# Shaping a minibinder for a ribonuclease P protein

The target is the ribonuclease P protein component from Planctomycetales: MATKEQRSTECCWIAMNSPPITTHRFGFDRRKRLRTREDFARVYQARIVKRAGPLRVYGKPNDCGYGRLGLSVSARVGNAVTRNKVKRMLRESFRLLQHDLPNGYDWIVVVSRHEPLELADYQRLLMSATQQLERQWNRAGS

The starting design is a 93-residue minibinder: QDIFDKLKNIDDDNKEEVFKELNKEAEKYEDDDEKKDELLEEFMKVVKSSPKLKRIIRKMIKDPKLKIFLIILFMMGKGDPEAFEEFKKELLN

Predicted starting complex, target first:
Amino acid sequence: MATKEQRSTECCWIAMNSPPITTHRFGFDRRKRLRTREDFARVYQARIVKRAGPLRVYGKPNDCGYGRLGLSVSARVGNAVTRNKVKRMLRESFRLLQHDLPNGYDWIVVVSRHEPLELADYQRLLMSATQQLERQWNRAGS
Amino acid sequence: QDIFDKLKNIDDDNKEEVFKELNKEAEKYEDDDEKKDELLEEFMKVVKSSPKLKRIIRKMIKDPKLKIFLIILFMMGKGDPEAFEEFKKELLN
Repeated sequence: MATKEQRSTECCWIAMNSPPITTHRFGFDRRKRLRTREDFARVYQARIVKRAGPLRVYGKPNDCGYGRLGLSVSARVGNAVTRNKVKRMLRESFRLLQHDLPNGYDWIVVVSRHEPLELADYQRLLMSATQQLERQWNRAGS
Repeated sequence: QDIFDKLKNIDDDNKEEVFKELNKEAEKYEDDDEKKDELLEEFMKVVKSSPKLKRIIRKMIKDPKLKIFLIILFMMGKGDPEAFEEFKKELLN
């Protein structure tokens, strides 16, 4: 019996949500978000964390083959509008860096009180922390 | 909400499942910080009004395997472990 080939959710999303070309919006890459309690717990409990400015970055290898990002933005950063701006900038930084970051890691970025930074600053901080995390995992023989 | 009724009726036998459900509720509102804040505020109200829930949470804090449910709730809710530390201080007084 022939097995059915699994189709990517991305293809289904495009078919159902394709706006006119002049108003096209980028789709969310939901696969790249760390969402569940189990995933957050798994990464947090490894206790492998590096600090880069206002960021504390937890990281752990995963089985997915691509990076996933979870965010925890402190209420002390500001109101909901400010916190959403920081979340968007960190997600954009992660998206832009995805080819330069260690492959196949789950990341949690915990954000402490700070004045929001520029996109390039978040990129630099994420690269610094994630490279240190990869080196630490390589030494541990994961 | 169903989850807050379960919190009010929590016991030593179901505590892990109840907190798993609470964390799952927080997952629904990943991009809705107002709703996440409301969830955590209501949780805190139930804790303050329920000596039984306080006792159970004190037990959970002492058990690293169960403490993680609380830490993750605060990470997904108010966005940092420092909020969890403040909660612990308030609860233990």

The target's site is rich in positive charge, with R33, R35 and R37 along one stretch and R83, K87 and R91 on a helix. It also offers nonpolar surface at F40, A41 and Y44, and strands carrying S72, V73, I108 and V110.

All structures here are computer models, and the effects on binding are predicted from them, not measured. Each variant is built on the best design so far and compared with it. Changes always refer to the binder.

## The basic helix and the surface around R37

Problem: What does D33S+I72R do? The binder's D33 forms salt bridges with the target's R83 and K87, while I72 rests against R37, F40 and A41.

Solution: The pair is predicted to weaken binding sharply, and the model cannot place the binder reliably. Serine gives up a negative charge, and arginine brings a positive one to a largely nonpolar spot beside R37. Either could be responsible.

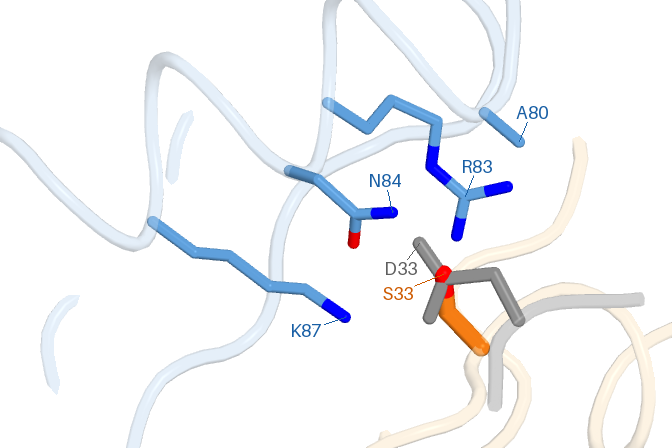
D33S overlaid on the earlier pose near A80, R83, N84 and K87, with the old side chain gray, the new one orange and target residues blue. Each close-up shows one of several predicted models, with close polar atoms joined by dashes; some don't hold up in repeat predictions, and the text doesn't count them.

Problem: How does K20D+F69S fare? K20 lies near the target's similarly charged R37, and F69 leans on that same arginine.

Solution: Predicted binding is much weaker, with no dependable arrangement of the chains. Aspartate should suit a positive neighbor, so losing the aromatic ring against R37 seems the likelier cause.

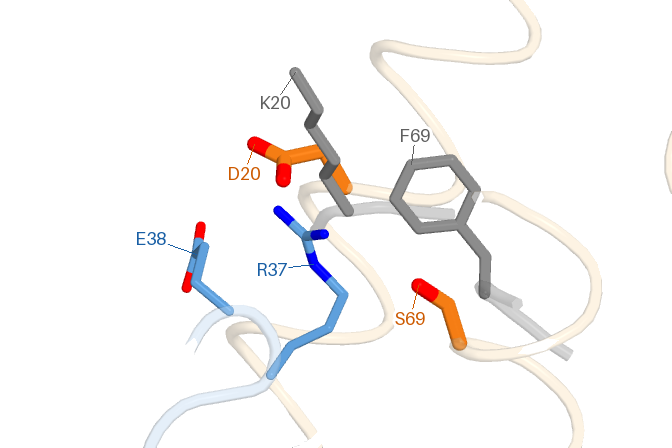
K20D+F69S overlaid on the earlier pose beside target R37 and E38.

Problem: What follows from M75A+E86M? M75 touches the target's Y44 and hydrogen bonds to S72 through its backbone. E86 forms a salt bridge with R76.

Solution: A large drop in binding is predicted, and the binder's position becomes uncertain. Alanine probably cannot reach Y44, and methionine has no charge to pair with R76.

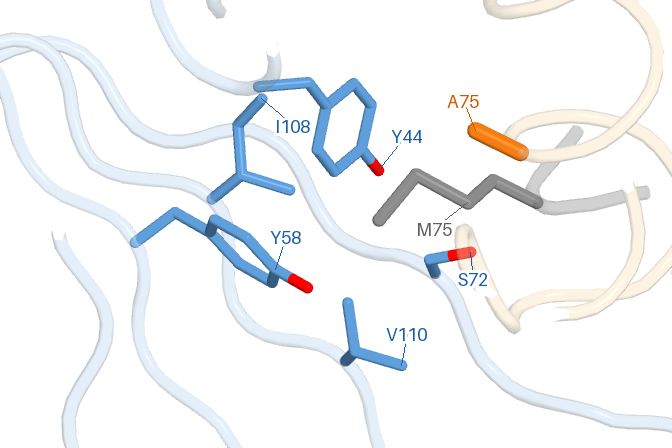
M75A with target Y44, S72, I108 and V110.

Problem: What about D33E+F69Y? D33 pairs with the target's R83 and K87, and F69 lies against R37.

Solution: This variant is predicted to strengthen binding and becomes the best design so far. E33 keeps both salt bridges and also fits against A80, R83, N84 and K87, while Y69 stays on R37. Glutamate's extra carbon plausibly improves the fit, though tyrosine may contribute too.

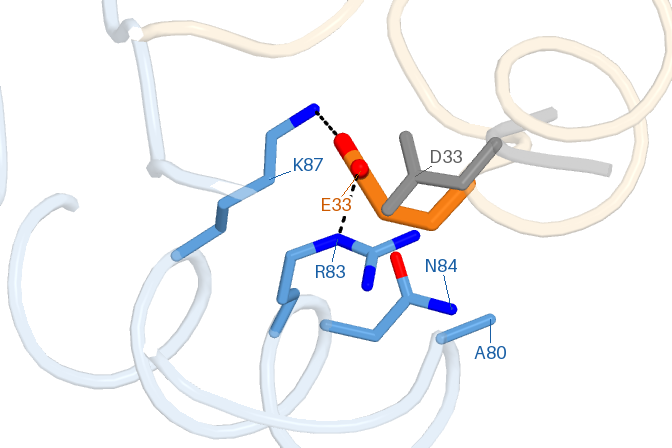
D33E with target A80, R83, N84 and K87.

## The acidic residues and the Y44 patch

Problem: How does the interface respond to E27R+E33K? E27 touches the target's T36 and hydrogen bonds to the backbone of R37, close to the acidic E38. E33 bridges R83 and K87.

Solution: The swap is predicted to weaken binding severely, leaving no trustworthy model of the complex. Both changes reverse a charge facing a positive surface, so repulsion is a reasonable explanation.

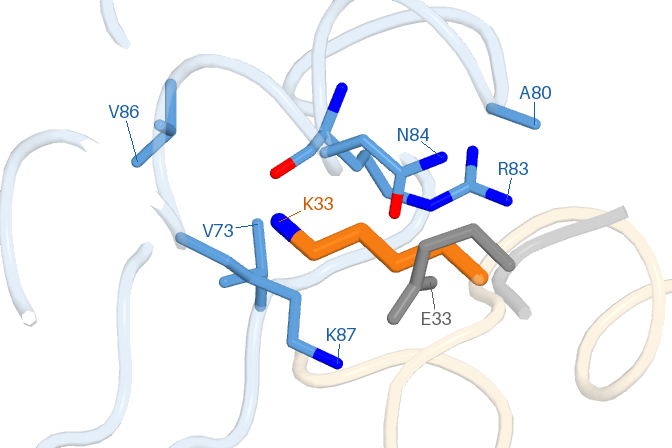
E33K overlaid on the earlier pose near target R83, N84 and K87.

Problem: Where does M75S+E86G lead? M75 now contacts the target's F40, Y44 and I108, with its backbone bonded to S72. E86 pairs with R76.

Solution: Binding is expected to weaken greatly, and no clear placement emerges. Serine is probably too small and polar for this patch, while glycine removes a salt bridge and may loosen its helix.

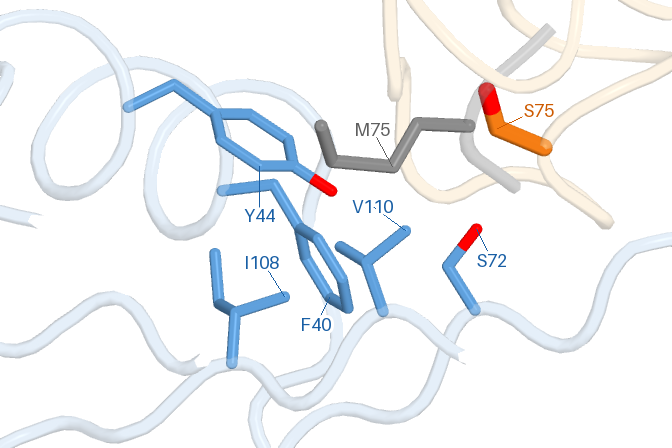
M75S with target F40, Y44, I108 and V110.

Problem: What is the effect of E27S+E34L? E27 meets the target's T36 and the R37 backbone, whereas E34 only grazes A80.

Solution: These changes are predicted to weaken binding. S27 just brushes R35, and L34 remains at the fringe of A80. The lost contacts at position 27 may matter, as may removing two negative charges near a basic site.

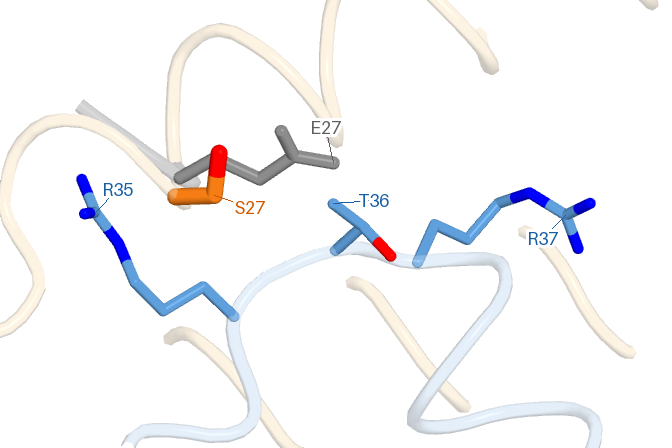
E27S with target R35, T36 and R37.

Problem: How does E33M+I71A compare? E33 lies along the target's basic helix, paired with R83 and K87, and I71 touches Y44.

Solution: The prediction is far weaker binding, without a settled position for the binder. Methionine offers length but no charge, and alanine likely covers less of Y44.

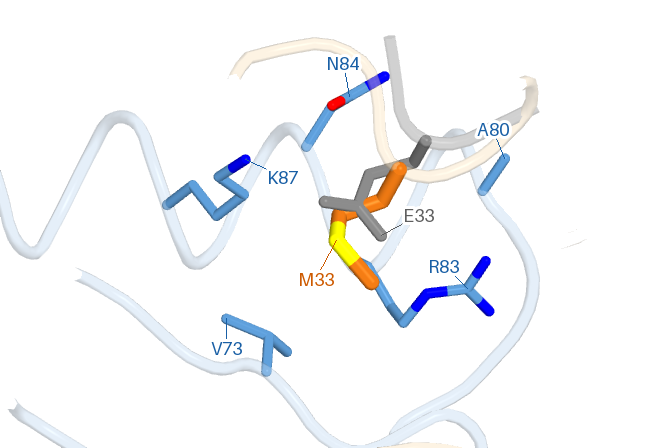
E33M overlaid on the earlier pose near target A80, R83, N84 and K87.

Problem: What happens with I72A+M75N? I72 covers the target's R37, F40 and A41, while M75 reaches F40, Y44 and I108.

Solution: Predicted binding falls steeply, and the model finds no convincing fit. These residues sit one helical turn apart, so shrinking one and making the other polar probably strips much of the shared nonpolar contact.

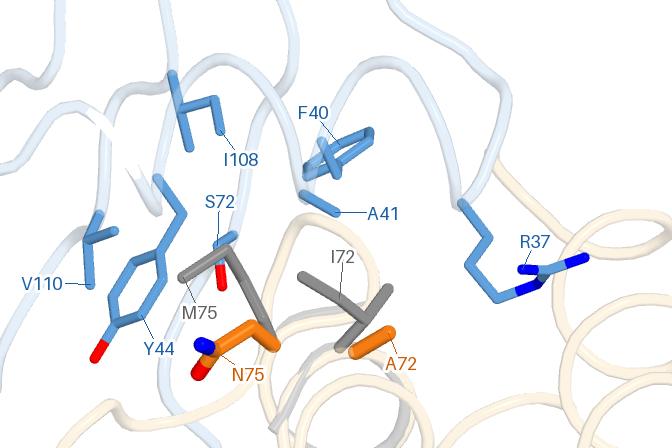
I72A+M75N overlaid on the earlier pose near target R37, F40, Y44 and I108.

Problem: What does K20A+E33N bring? In the best design so far, K20 has no lasting contact with the target, and E33 bridges R83 and K87.

Solution: It is predicted to weaken binding substantially. A20 makes no regular contact either. N33 touches A80 and R83 and hydrogen bonds to N84, but both salt bridges vanish, and the binder's P81 leaves V110. This suggests that a neutral hydrogen bond is a poor substitute for charge here.

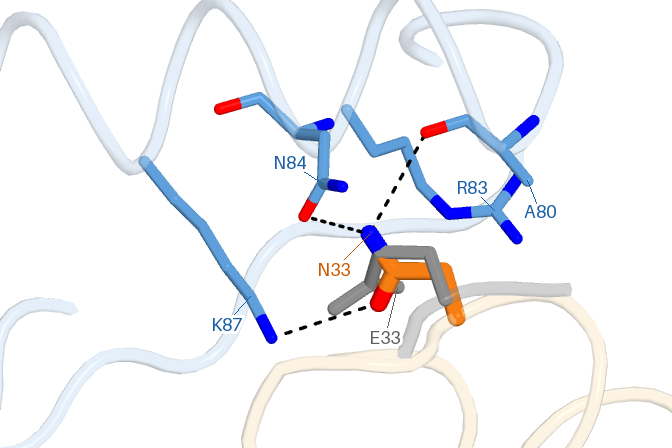
E33N with target A80, R83, N84 and K87.

Problem: What comes of I68T+M76T? I68 sits against the target's A41, Y44 and Q45, and M76 against R37 and F40.

Solution: Much weaker binding is predicted, and the docking becomes unreliable. Threonine is smaller and more polar than either residue, which likely thins the contact at both ends of this helical face.

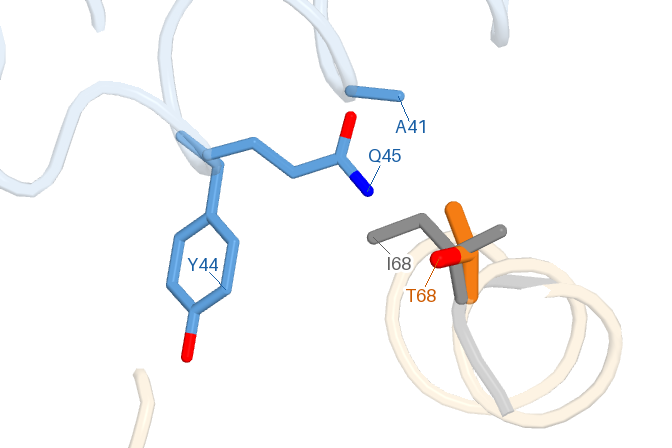
I68T overlaid on the earlier pose near target A41, Y44 and Q45.

Problem: How does E27Y+I71L turn out? E27 engages the target's T36 and the R37 backbone, and I71 rests on Y44.

Solution: Together they are predicted to weaken binding heavily, with the complex poorly defined. Tyrosine trades charge for bulk. Leucine stays nonpolar, but its different branching could also disturb the fit.

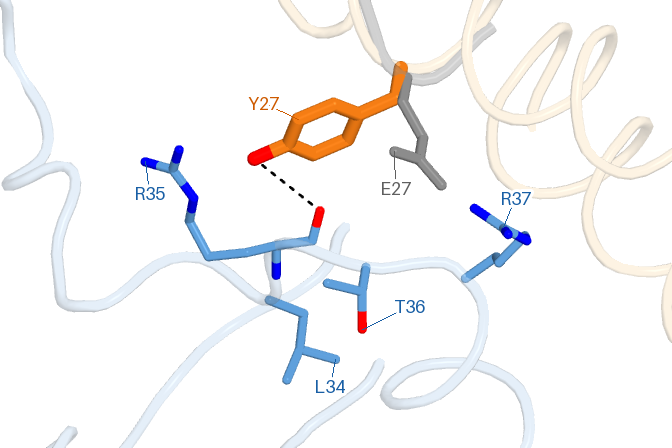
E27Y with target R35, T36 and R37.

Problem: What does N23S+M75L do? N23 touches the target's R37. M75 contacts F40, Y44 and I108 and bonds to S72 through its backbone.

Solution: Predicted binding strengthens, so both changes are carried forward. S23 still touches R37, and L75 keeps Y44 and the S72 bond. Elsewhere, K20 moves against R37 despite their like charges, E27 gains R35 but loses its bond to the R37 backbone, and P81 loses V110. Leucine preserves nonpolar bulk, but these mixed shifts do not clearly explain the gain.

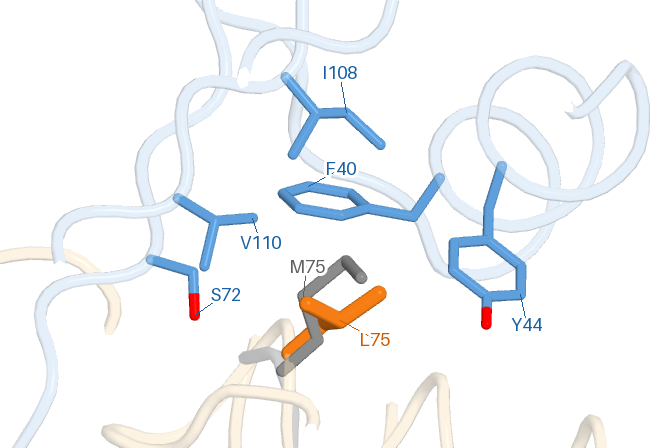
M75L with target F40, Y44, S72 and I108.

## The interface rim

Problem: What about D63N+A83L? Neither the binder's D63, in a loop, nor its A83, in a helix, consistently touches the target.

Solution: The pair is predicted to weaken binding markedly, and the binder has no secure placement. The known contacts offer no explanation.

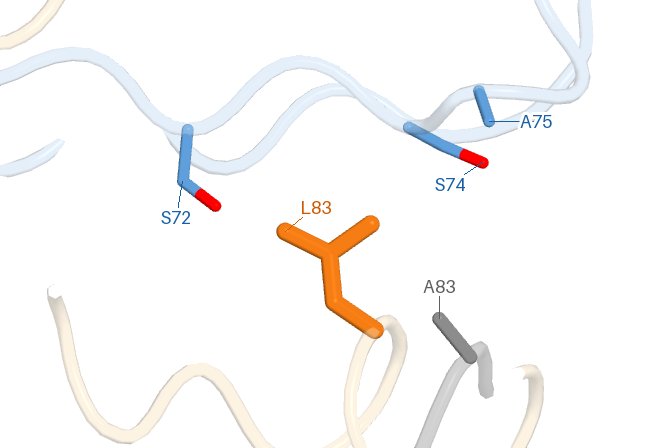
A83L with target S72, S74 and A75.

Problem: How does L22F+A83L behave? The binder's L22, like its A83, makes no persistent contact with the target.

Solution: Again the predicted loss of binding is large and the arrangement uncertain. The shared A83L is a suspect, perhaps through crowding, but it is never tested alone.

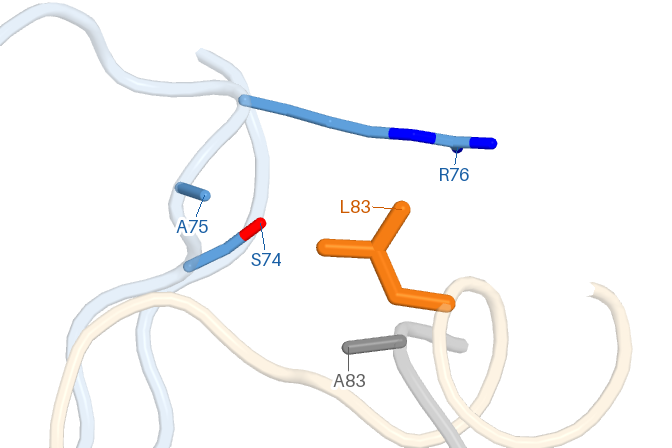
A83L overlaid on the earlier pose near target S74, A75 and R76.

## Around R35, F40 and the basic helix

Problem: What follows from E27Q+I72Y? E27 now lies against the target's R35 and T36, while I72 touches R37, F40, A41 and Y44.

Solution: Binding is predicted to weaken drastically, and no reliable complex forms in the model. Glutamine keeps the shape but drops the charge, and tyrosine may be too large for the space isoleucine fills.

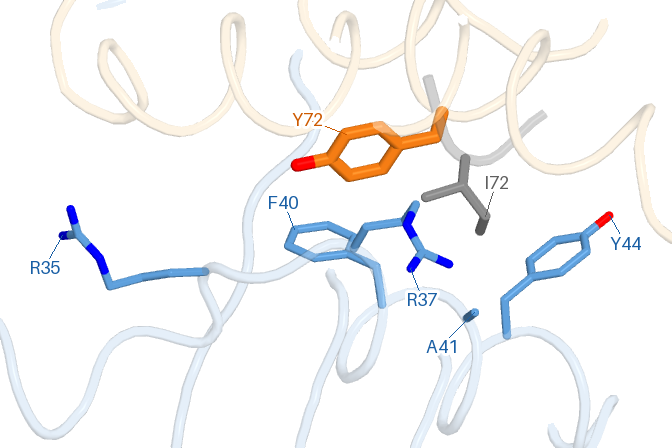
I72Y overlaid on the earlier pose near target R37, F40, A41 and Y44.

Problem: What is the result of S23P+E33P? S23 touches the target's R37, and E33 pairs with R83 and K87. Both sit in binder helices.

Solution: The variant is predicted to weaken binding by a wide margin. P23 stays on R37, but P33 reaches only A80 and N84, without salt bridges. K20 also loses R37, and E27 loses R35. Beyond the missing charge, proline may distort the helices.

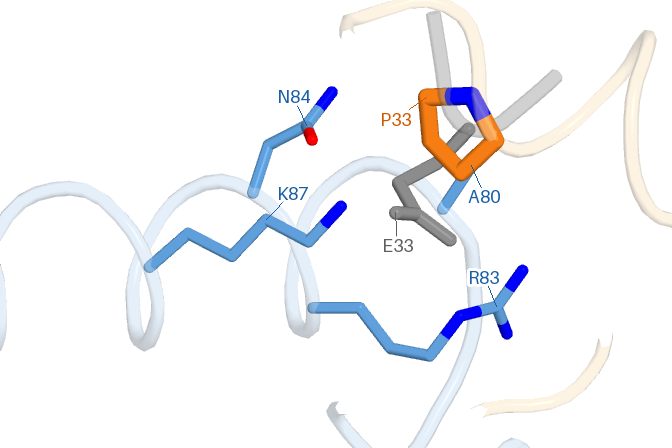
E33P with target A80, R83, N84 and K87.

Problem: How does M76H+K78F fare? M76 contacts the target's T36, R37 and F40. K78 shares a backbone hydrogen bond with A75 and lies near the positive R83.

Solution: This pair is predicted to strengthen binding, and it is kept. H76 retains all three neighbors and adds a hydrogen bond to the R35 backbone, while F78 has no sustained target contact. The binder's L75 gains F40, G79 bonds to V73 and D80 meets S74, although E27 loses R35, I72 loses Y44 and D80 loses V110. The new bonds, relief of repulsion from R83, or both could account for the gain.

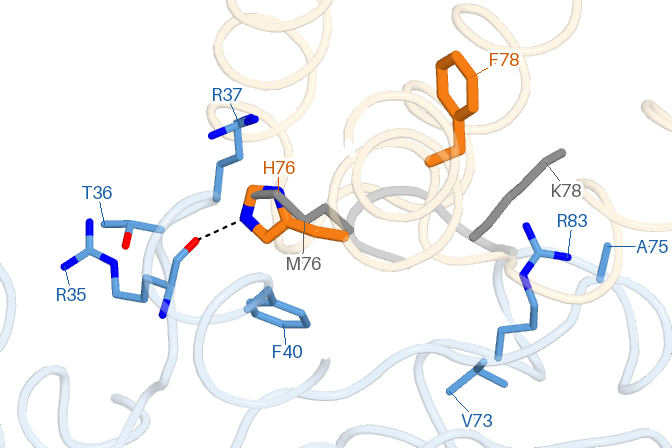
M76H+K78F with target R35, T36, R37, F40, A75 and R83.

## What this target wants

The best design overall carries N23S+D33E+F69Y+M75L+M76H+K78F: QDIFDKLKNIDDDNKEEVFKELSKEAEKYEDDEEKKDELLEEFMKVVKSSPKLKRIIRKMIKDPKLKIYLIILFLHGFGDPEAFEEFKKELLN

Its modelled interface is confident, and it is predicted to bind far more strongly than the starting design.

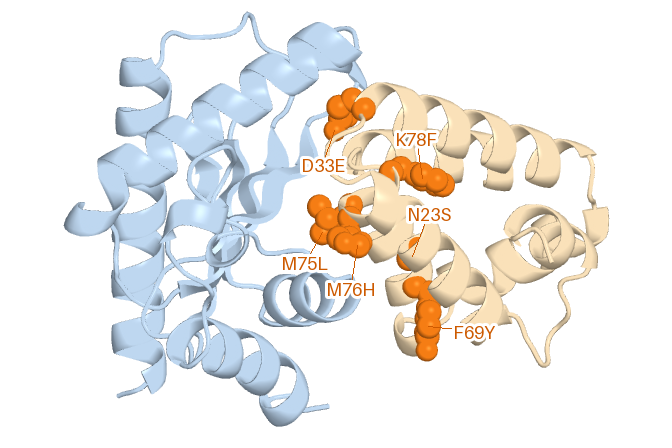
The final complex, with the target pale blue, the binder pale orange and side chains that differ from the start as orange spheres.

The predictions favor acidic side chains facing the target's positive residues. The binder's E33 pairs with R83 and K87, supported by D37 at R83. E30 and D31 engage R33 and R91, and E86 meets R76. Glutamate is also preferred at binder position 27, beside the R37 backbone.

They also favor a mostly nonpolar helical face. The binder's I68, I71, I72 and L75 cover the target's surface around F40, A41 and Y44, with an aromatic residue at 69 against R37. H76 combines close contact with a hydrogen bond to the R35 backbone. Alongside, the backbones of binder L75 and G79 bond to the target's S72 and V73.

Because changes come in pairs, individual effects remain inferences. The patterns to avoid are neutral or positive residues at binder positions 27 and 33, small or polar ones at 75, a very different size or charge at 72, leucine at 83, and proline in the contacting helices.